# Fitting an antibody to the surface of YafO

The binder covered a largely hydrophobic surface of the Pseudomonadaceae mRNA interferase YafO, running from the N-terminus across several strands and loops to a helical region near the C-terminus. Nothing here was made or tested, so every structure and outcome is a computed prediction.

The target, possibly one domain of the full protein: MEDFRRYQASMREDLPDYFGYDAEYGSPREIAGCLEHIHLCIPPRKFPKYKKQFDRKCRKGDPENDVALVYTRGLLEPNRFCILGILVPDAHKQSNNNQLMLYLGRLARQFKYDN

The starting antibody Fv: VH: EVQLVESGGGLVQPGGSLRLSCAASGFTFSRYSMSWVRQAPGKGLEWVSLIEFMLGITYYADSVKGRFTISRDNSKNTLYLQMNSLRAEDTAVYYCARGRRGLPYGPLDVWGQGTLVTVSS VL: DIQMTQSPSSLSASVGDRVTITCQASQDVPNFLNWYQQKPGKAPKLLIYDATSLQTGVPSRFSGSGSGTDFTFTISSLQPEDIATYYCQQSILPPLTFGQGTKVEIK

This is the structural model for those sequences.
């Protein structure tokens, strides 16, 4: 939790070495703008220091190391964040499951409505 | 031998507090997510709380959210559950349970024997 | 809030019978479904993980099948020591909800 708080409070400048690429999920359309995710290494694994965050990506072909931290932010208070869950193994495959993504989207909208 | 031993249960009045402990041995405690699961007398299993091992993210059942706090001390191989504002419906045997290595959520493959919490006026 | 519904709530069978318990999730949980046995007065014990995988040390008469929302747990030949309550549980996302349990008794 503390690493995530510092990462967000620093505008992503305080980047833990097991945090990777941070992006929105774009599909299905019903969850567009609702879900964000960070690619993770499972400790003690870490991304090489020389890689910029954009290049720190999990690979589809390695399901046990294909990990995503799913989160959202407040609608009225975009500096308030909520971690919704961690997708592992095979996070890329899980994010293609529309029922799962719609469920996470409902949790995200509830948080955004309250914040 | 992998072992989990709960302690700290007892009789408490409604509105009271208790702190449960779970002593872990025989495995690398810091590499596992840990859960509390409870069972009211004559009832089924209810998942209560989890602390996952990667970031230390905590999760709670809606029935205990805002009243219970899960925590861990990896240097002492101990899991905790701080229970505040206790209610009669919190009466249960509380189990400490270990997740599978390297998964933030997963099957609970090791269980303690439980500790009884009774909330009665 | 993924609800898990087991059927039946209880059953009675004879030694040697095939026993089948079903579990239904309120939304897709691919293979993130686990089965536990709890004997009277004891802590639960993991039997099956990831819908179909047998936990180490668990007898081969226990098995699991299914994916998505519909799952089945089977005891191929019921033994006297299998008197217990059986629970399913999803583990895709917190809260890691259990089914209500199925009590298995010997006739």
């Amino acid at each position: 939790m503390e690493d995530f708080r510092r990462y967000q409070a620093s505008m992503r400048e305080d980047l833990p070495d097991y945090f990777g690429y941070d992006a929105e999920y774009g599909s299905p359309r019903e969850i567009a703008g609702c879900l964000e995710h960070i690619h993770l290494c499972i400790p003690p694994r870490k991304f090489p220091k020389y890689k910029k965050q954009f290049d720190r990506k999990c690979r589809k072909g390695d399901p046990e190391n294909d990990v995503a931290l799913v989160y959202t932010r407040g609608l009225l208070e975009p500096n308030r964040f909520c971690i919704l869950g961690i997708l592992v193994p095979d996070a890329h495959k899980q994010s293609n499951n529309n029922q799962l993504m719609l469920y996470l989207g409902r949790l995200a909208r509830q948080f955004k409505y309250d914040n | 031998e992998v072992q989990l031993v709960e302690s700290g249960g007892g009789l408490v009045q409604p509105g009271g507090s208790l702190r449960l402990s779970c002593a872990a041995s025989g495995f690398t405690f810091s590499r596992y997510s840990m859960s509390w699961v409870r069972q009211a007398p004559g009832k089924g299993l209810e998942w209560v709380s989890l602390i996952e091992f990667m970031l230390g993210i905590t999760y709670y059942a809606d029935s205990v959210k805002g009243r219970f706090t899960i925590s861990r001390d990896n240097s002492k191989n101990t899991l905790y559950l701080q229970m505040n504002s206790l209610r009669a419906e919190d009466t249960a045997v509380y189990y400490c349970a270990r997740g599978r290595r390297g998964l933030p959520y997963g099957p609970l493959d090791v269980w303690g024997q439980g500790t009884l919490v009774t909330v009665s006026s | 809030d993924i609800q898990m519904t087991q059927s039946p709530s209880s059953l009675s069978a004879s030694v040697g019978d095939r026993v089948t318990i079903t579990c239904q999730a309120s939304q897709d949980v691919p293979n993130f479904l686990n089965w536990y046995q709890q004997k009277p007065g004891k802590a639960p014990k993991l039997l099956i993980y990831d819908a179909t995988s047998l936990q180490t040390g668990v007898p081969s008469r226990f098995s699991g099948s299914g994916s998505g929302t519909d799952f089945t747990f089977t005891i191929s030949s019921l033994q006297p020591e299998d008197i217990a309550t059986y629970y399913c549980q999803q583990s895709i996302l917190p809260p890691l909800t259990f089914g209500q349990g199925t009590k298995v008794e010997i006739k």

Numbering runs sequentially along each chain, with no antibody scheme. Binder residues are labelled VH or VL, and unlabelled residues are the target's. Each design changed the best one so far, called the working design.

## Design 1: VH 55 and VL 29

Relative to the starting design, changing VH leucine 55 to aspartate and VL valine 29 to isoleucine greatly weakened the predicted association. No reliable pose emerged. In CDR-H2, VH Leu55 had packed against Tyr18 and Phe19 and formed a backbone hydrogen bond with Met1, while VL Val29 had no steady contact. Placing a charge among those aromatic rings was the likelier problem.

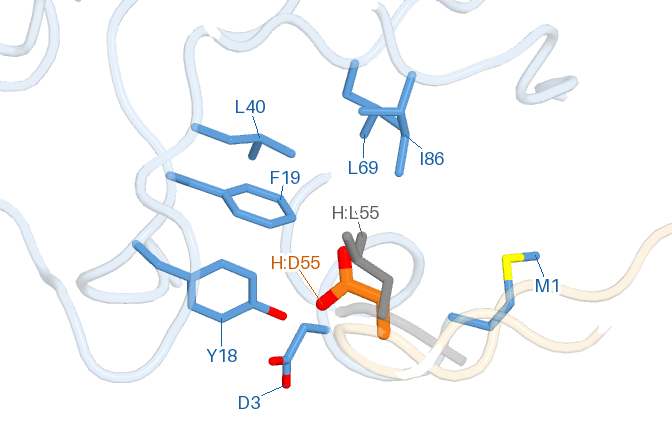
VH leucine 55 to aspartate, laid onto the earlier pose near Met1, Tyr18 and Phe19, with the old side chain gray, the new one orange and target residues blue. The close-ups each come from a single predicted structure, whose polar contacts are dashed; the text follows the consensus of the predictions, so the two can differ.

## Design 2: VL 92 and 93

Changing VL isoleucine 92 to methionine and VL leucine 93 to valine, both in CDR-L3, was likely a setback. VL Met92 kept the contact with Leu100. VL Val93 still met Tyr103 but lost Leu104, and VL Ile2 also lost Tyr103. The shorter valine may have covered too little of the helix.

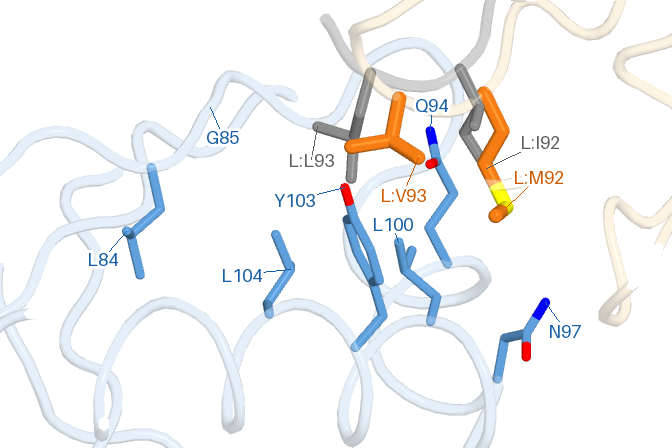
VL isoleucine 92 to methionine and leucine 93 to valine, near Leu100, Tyr103 and Leu104.

## Design 3: VH 54 and 104

Modelled binding fell steeply after changing VH methionine 54 to tryptophan and VH proline 104 to serine. The binder had no dependable placement. VH Met54 had lain against Leu40, Ile42 and Pro43, and VH Pro104, in CDR-H3, against Ile86 and Val88. Tryptophan may have crowded the first patch, or serine may have left the second uncovered.

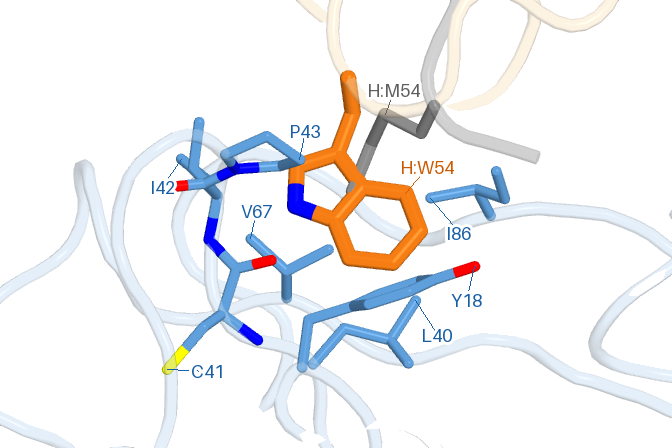
VH methionine 54 to tryptophan, near Leu40, Ile42 and Pro43.

## Design 4: VH 55 and 105

Between the working design and one changing VH leucine 55 to phenylalanine and VH tyrosine 105 to methionine, the better predicted binder was the working design, by far. VH Phe55 kept Phe19 and reached Leu40, Leu69 and Ile86, but lost Met1 and Tyr18. VH Met105 lost tyrosine's packing on Ile86 and its hydrogen bond to that residue's backbone. The pose shifted, pulling VL Ile2 and VL Gln27 off Tyr103, so new local contacts came with distant losses.

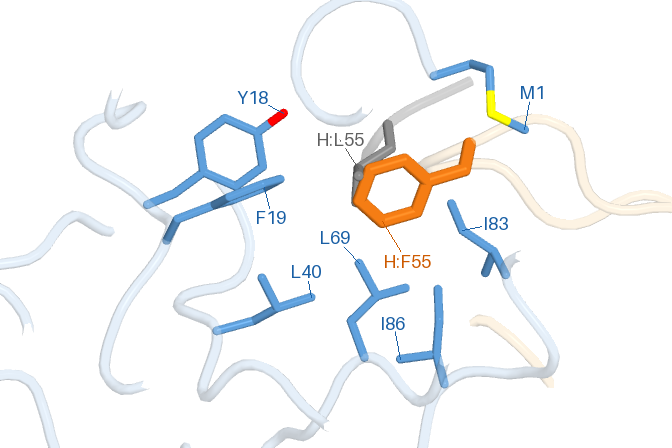
VH leucine 55 to phenylalanine, near Phe19, Leu40, Leu69 and Ile86.

## Design 5: VH 53 and 102

Predicted binding was reduced after changing VH phenylalanine 53 to tyrosine and VH glycine 102 to glutamate. VH Phe53 had rested on Ile42, whereas tyrosine only grazed it, as did both residues at VH 102. VL Leu93 gained Leu100, but VH Arg31 lost Pro44. Added polarity beside Ile42 may have been unwelcome.

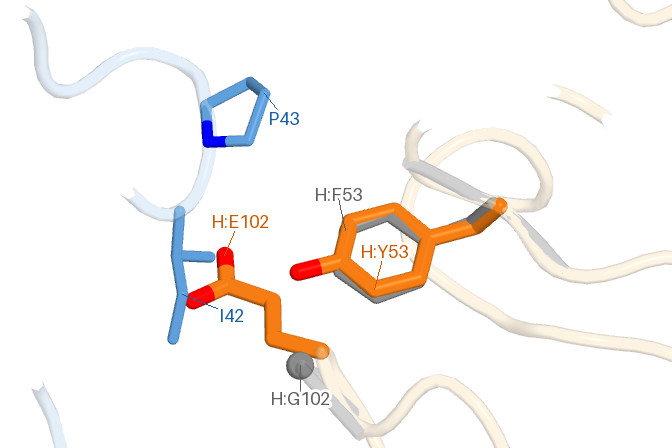
VH phenylalanine 53 to tyrosine and glycine 102 to glutamate, near Ile42 and Pro43.

## Design 6: VH 57 and VL 92

With VH isoleucine 57 changed to arginine and VL isoleucine 92 to threonine, the binder was predicted to hold the target much less firmly. Its position became uncertain. VH Ile57 had touched Met1 and Ile83, and VL Ile92 had touched Leu100. Both replacements brought polar groups to greasy surfaces, and either could have been responsible.

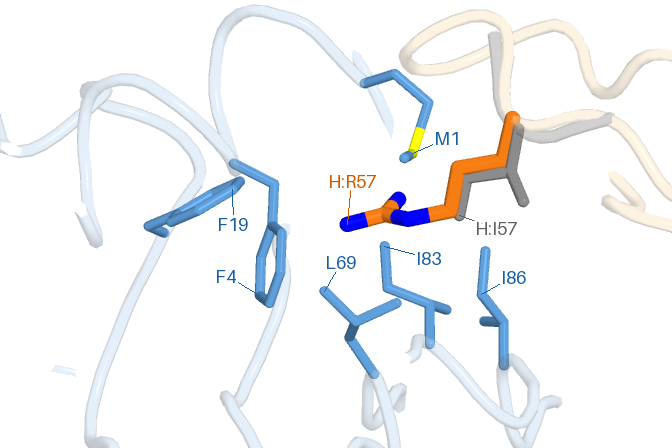
VH isoleucine 57 to arginine, laid onto the earlier pose near Met1 and Ile83.

## Design 7: VH 57 and VL 93

Relative to the working design, changing VH isoleucine 57 to tryptophan and VL leucine 93 to valine sharply weakened the computed association. No convincing pose formed. The valine had cost less in design 2, with a different partner, which cast suspicion on tryptophan. Like arginine, it may have been too large for the space by Met1 and Ile83.

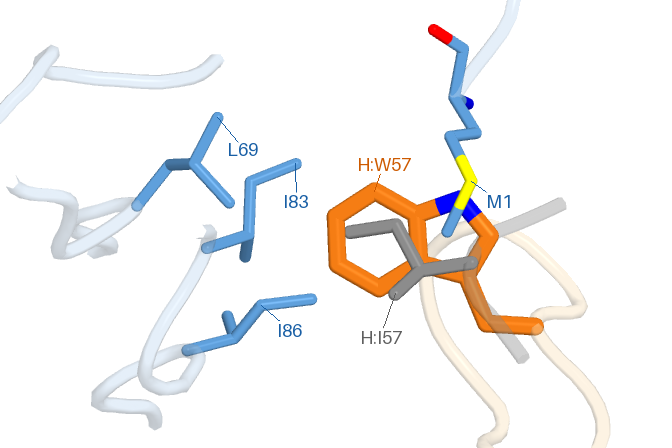
VH isoleucine 57 to tryptophan, near Met1, Leu69, Ile83 and Ile86.

## Design 8: VL 27 and 32

Changing VL glutamine 27 to tyrosine and VL phenylalanine 32 to methionine, both in CDR-L1, was likely an improvement. VL Tyr27 kept the packing against Tyr103 and added a hydrogen bond to Arg106. VL Met32 retained Pro89 but gave up Gln94. A larger hydrophobic face against the helix may have helped, though neither change was tried alone. Both were carried forward.

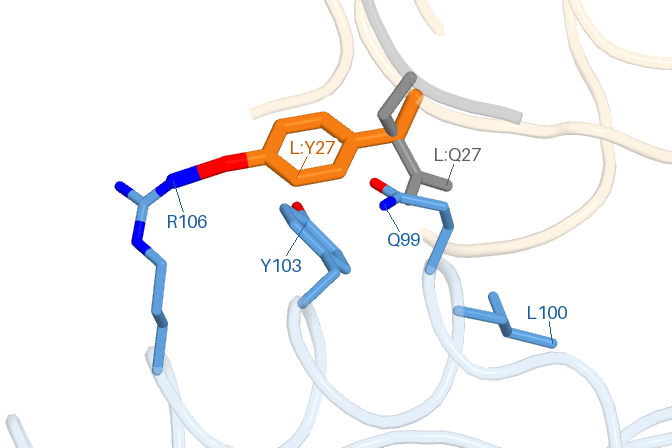
VL glutamine 27 to tyrosine, near Tyr103 and Arg106.

## Design 9: VH 52 and 54

In the model, binding dropped a long way after changing VH glutamate 52 to leucine and VH methionine 54 to proline. The complex had no trustworthy pose. VH Glu52 had only brushed Ile86 in the working design, while VH Met54 covered Leu40, Ile42 and Pro43. Proline, like tryptophan earlier, probably could not mimic that slender, flexible side chain, and it may also have bent the loop.

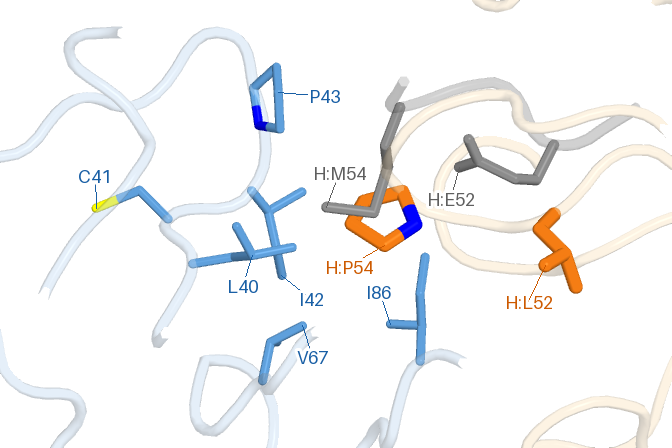
VH glutamate 52 to leucine and methionine 54 to proline, near Leu40, Ile42, Pro43 and Ile86.

## Design 10: VH 52 and 102

Against a variant changing VH glutamate 52 to lysine and VH glycine 102 to aspartate, the working design was much the better predicted binder. The variant found no settled position. The original residues had hardly touched Ile86 and Ile42, respectively, so lost contacts explained little. As in design 5, an acid near Ile42 may have been costly, though the lysine could also have mattered.

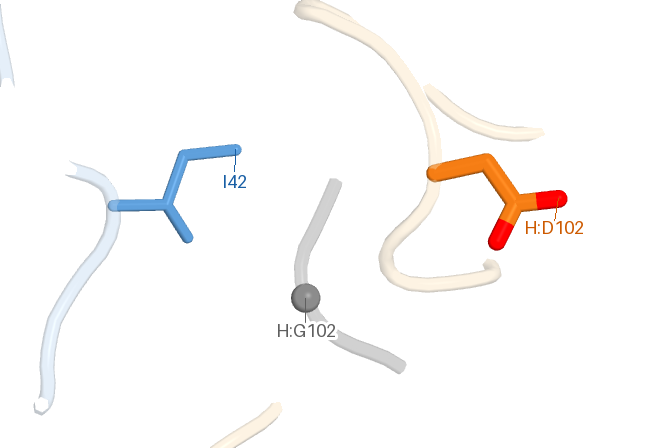
VH glycine 102 to aspartate, laid onto the earlier pose beside Ile42.

## Design 11: VH 104 and VL 28

Expected binding was greatly reduced after changing VH proline 104 to leucine and VL aspartate 28 to serine. No pose was reliable. VH Pro104 had packed on Ile86 and Val88, and VL Asp28 had touched and hydrogen-bonded to Asn97. Both polar and greasy replacements of the proline had now accompanied large losses, hinting that its rigid ring mattered.

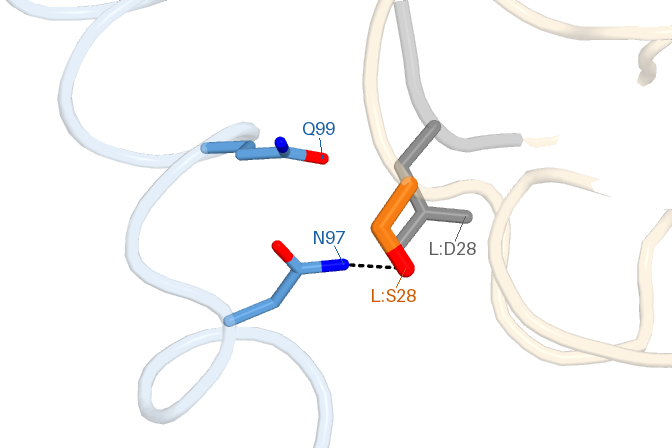
VL aspartate 28 to serine, near Asn97 and Gln99.

## Design 12: VH 31 and 105

With VH arginine 31 changed to asparagine and VH tyrosine 105 to serine, the modelled binder held on far less firmly. Neither new residue made steady contact, where the old ones had met Pro44 and Ile86. The pose moved and VH Pro104 left Ile86 and Val88, although VH Arg101 gained a salt bridge with Glu64. Together with design 4, this suggested that VH Tyr105 anchored CDR-H3 through its bond to the Ile86 backbone.

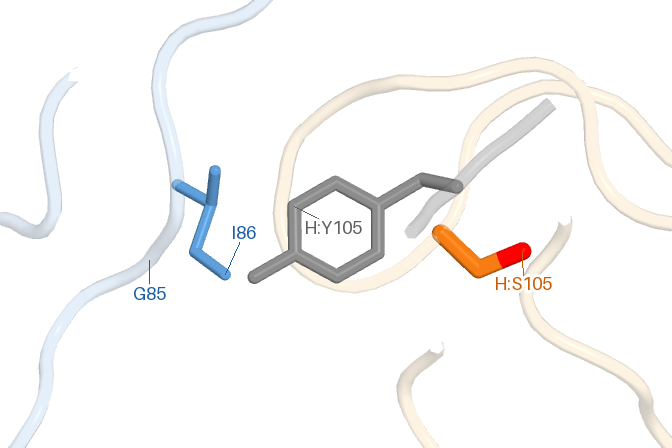
VH tyrosine 105 to serine, near Gly85 and Ile86.

## Design 13: VH 52 and VL 27

Relative to the working design, changing VH glutamate 52 to isoleucine and VL tyrosine 27 to isoleucine strengthened the predicted association. VL Ile27 gave up the Arg106 bond but packed against Gln99, Leu100 and Tyr103. VH Ile52 still only skimmed Ile86, yet nearby VH Met54 gained Tyr18, and VH Tyr59 gained Leu84 and a hydrogen bond to the Ile83 backbone.

VH Arg31 lost its packing on Pro44, VH Tyr105 its packing on Ile86, and VL Asp28 a hydrogen bond to Asn97. Broader hydrophobic coverage may have outweighed these losses, though the credit could not be divided. Both changes were carried forward.

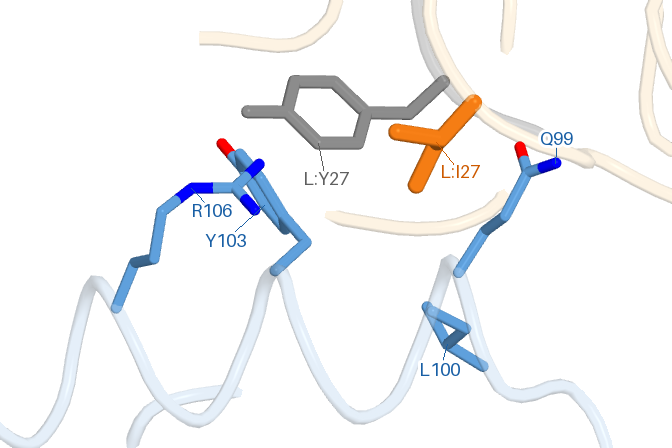
VL tyrosine 27 to isoleucine, near Gln99, Leu100, Tyr103 and Arg106.

## Design 14: VH 31 and 55

Changing VH arginine 31 to serine and VH leucine 55 to histidine was likely a major setback. VH Ser31 lost the hydrogen bond that arginine now made to the Pro43 backbone. VH His55 kept the backbone bond with Met1 but lost Tyr18 and Phe19, and VH Ile57 left Ile83. With aspartate and phenylalanine also faring poorly, VH 55 seemed to need leucine's shape as well as its greasiness.

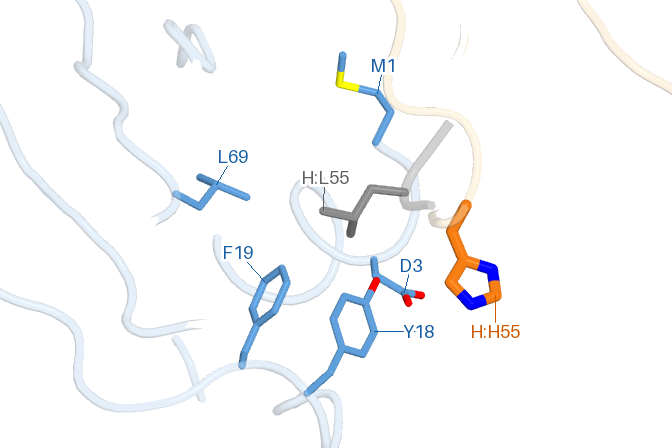
VH leucine 55 to histidine, near Met1, Tyr18 and Phe19.

## Design 15: VH 53 and VL 28

Computed binding moved sharply downward after changing VH phenylalanine 53 to valine and VL aspartate 28 to leucine. VL Leu28 preserved the packing and backbone hydrogen bonds with Asn97 and Gln99. VH Val53, however, lost Ile42, while VH Met54 lost Tyr18 and VL Ile27 lost Tyr103. As with tyrosine in design 5, poorer coverage of Ile42 was a plausible cause.

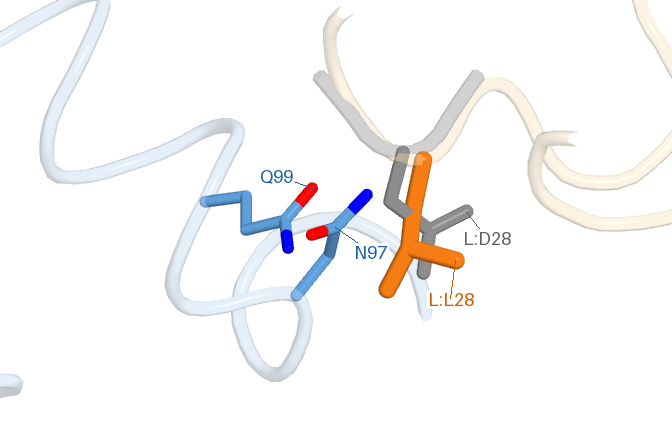
VL aspartate 28 to leucine, near Asn97 and Gln99.

## Design 16: VH 56 and 103

Of the working design and one changing VH glycine 56 to asparagine and VH leucine 103 to glutamine, the working design was the better predicted binder. VH Asn56 grazed Met1 just as glycine had. VH Gln103 gained a hydrogen bond to Glu64, where leucine had no steady contact. These contacts did not explain the decline.

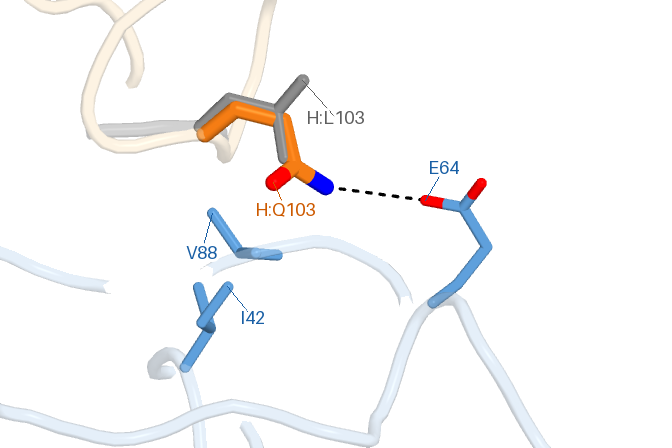
VH leucine 103 to glutamine, near Ile42, Glu64 and Val88.

## What YafO wants from a binder

Design 13 was the best overall, with a confidently modelled interface and far better predicted binding than the start. It carried VH Ile52, VL Ile27 and VL Met32.

Its sequence: VH: EVQLVESGGGLVQPGGSLRLSCAASGFTFSRYSMSWVRQAPGKGLEWVSLIIFMLGITYYADSVKGRFTISRDNSKNTLYLQMNSLRAEDTAVYYCARGRRGLPYGPLDVWGQGTLVTVSS VL: DIQMTQSPSSLSASVGDRVTITCQASIDVPNMLNWYQQKPGKAPKLLIYDATSLQTGVPSRFSGSGSGTDFTFTISSLQPEDIATYYCQQSILPPLTFGQGTKVEIK

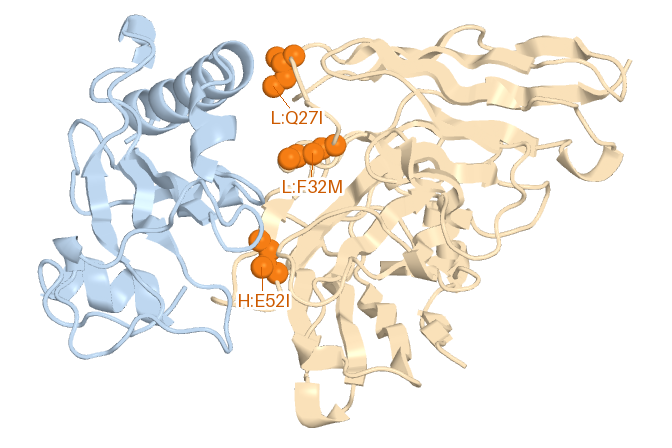
The final complex, with the target pale blue, the binder pale orange and side chains differing from the start as orange spheres.

Since changes came in pairs, single-position preferences are inferences. The predictions favored closely fitted hydrophobic side chains in CDR-H2: VH Phe53 on Ile42, flexible VH Met54 across Tyr18, Leu40, Ile42 and Pro43, VH Leu55 on Tyr18 and Phe19, and VH Ile57 on Ile83. They also favored compact VH Pro104 on Ile86 and Val88, with VH Tyr59, VH Tyr105 and VH Arg31 hydrogen-bonding to the target's backbone.

Along the helix bearing Leu100, Tyr103 and Leu104, they favored branched hydrophobic residues: VL Ile27, VL Ile92 and VL Leu93. Beside these, the backbone of VL Asp28 bonded to Asn97 and Gln99.

The predictions argued against new charges at the greasy patches, tryptophan at VH 54 or 57, shortening VH 53 or VL 93, and replacing VH Leu55, VH Pro104 or VH Tyr105.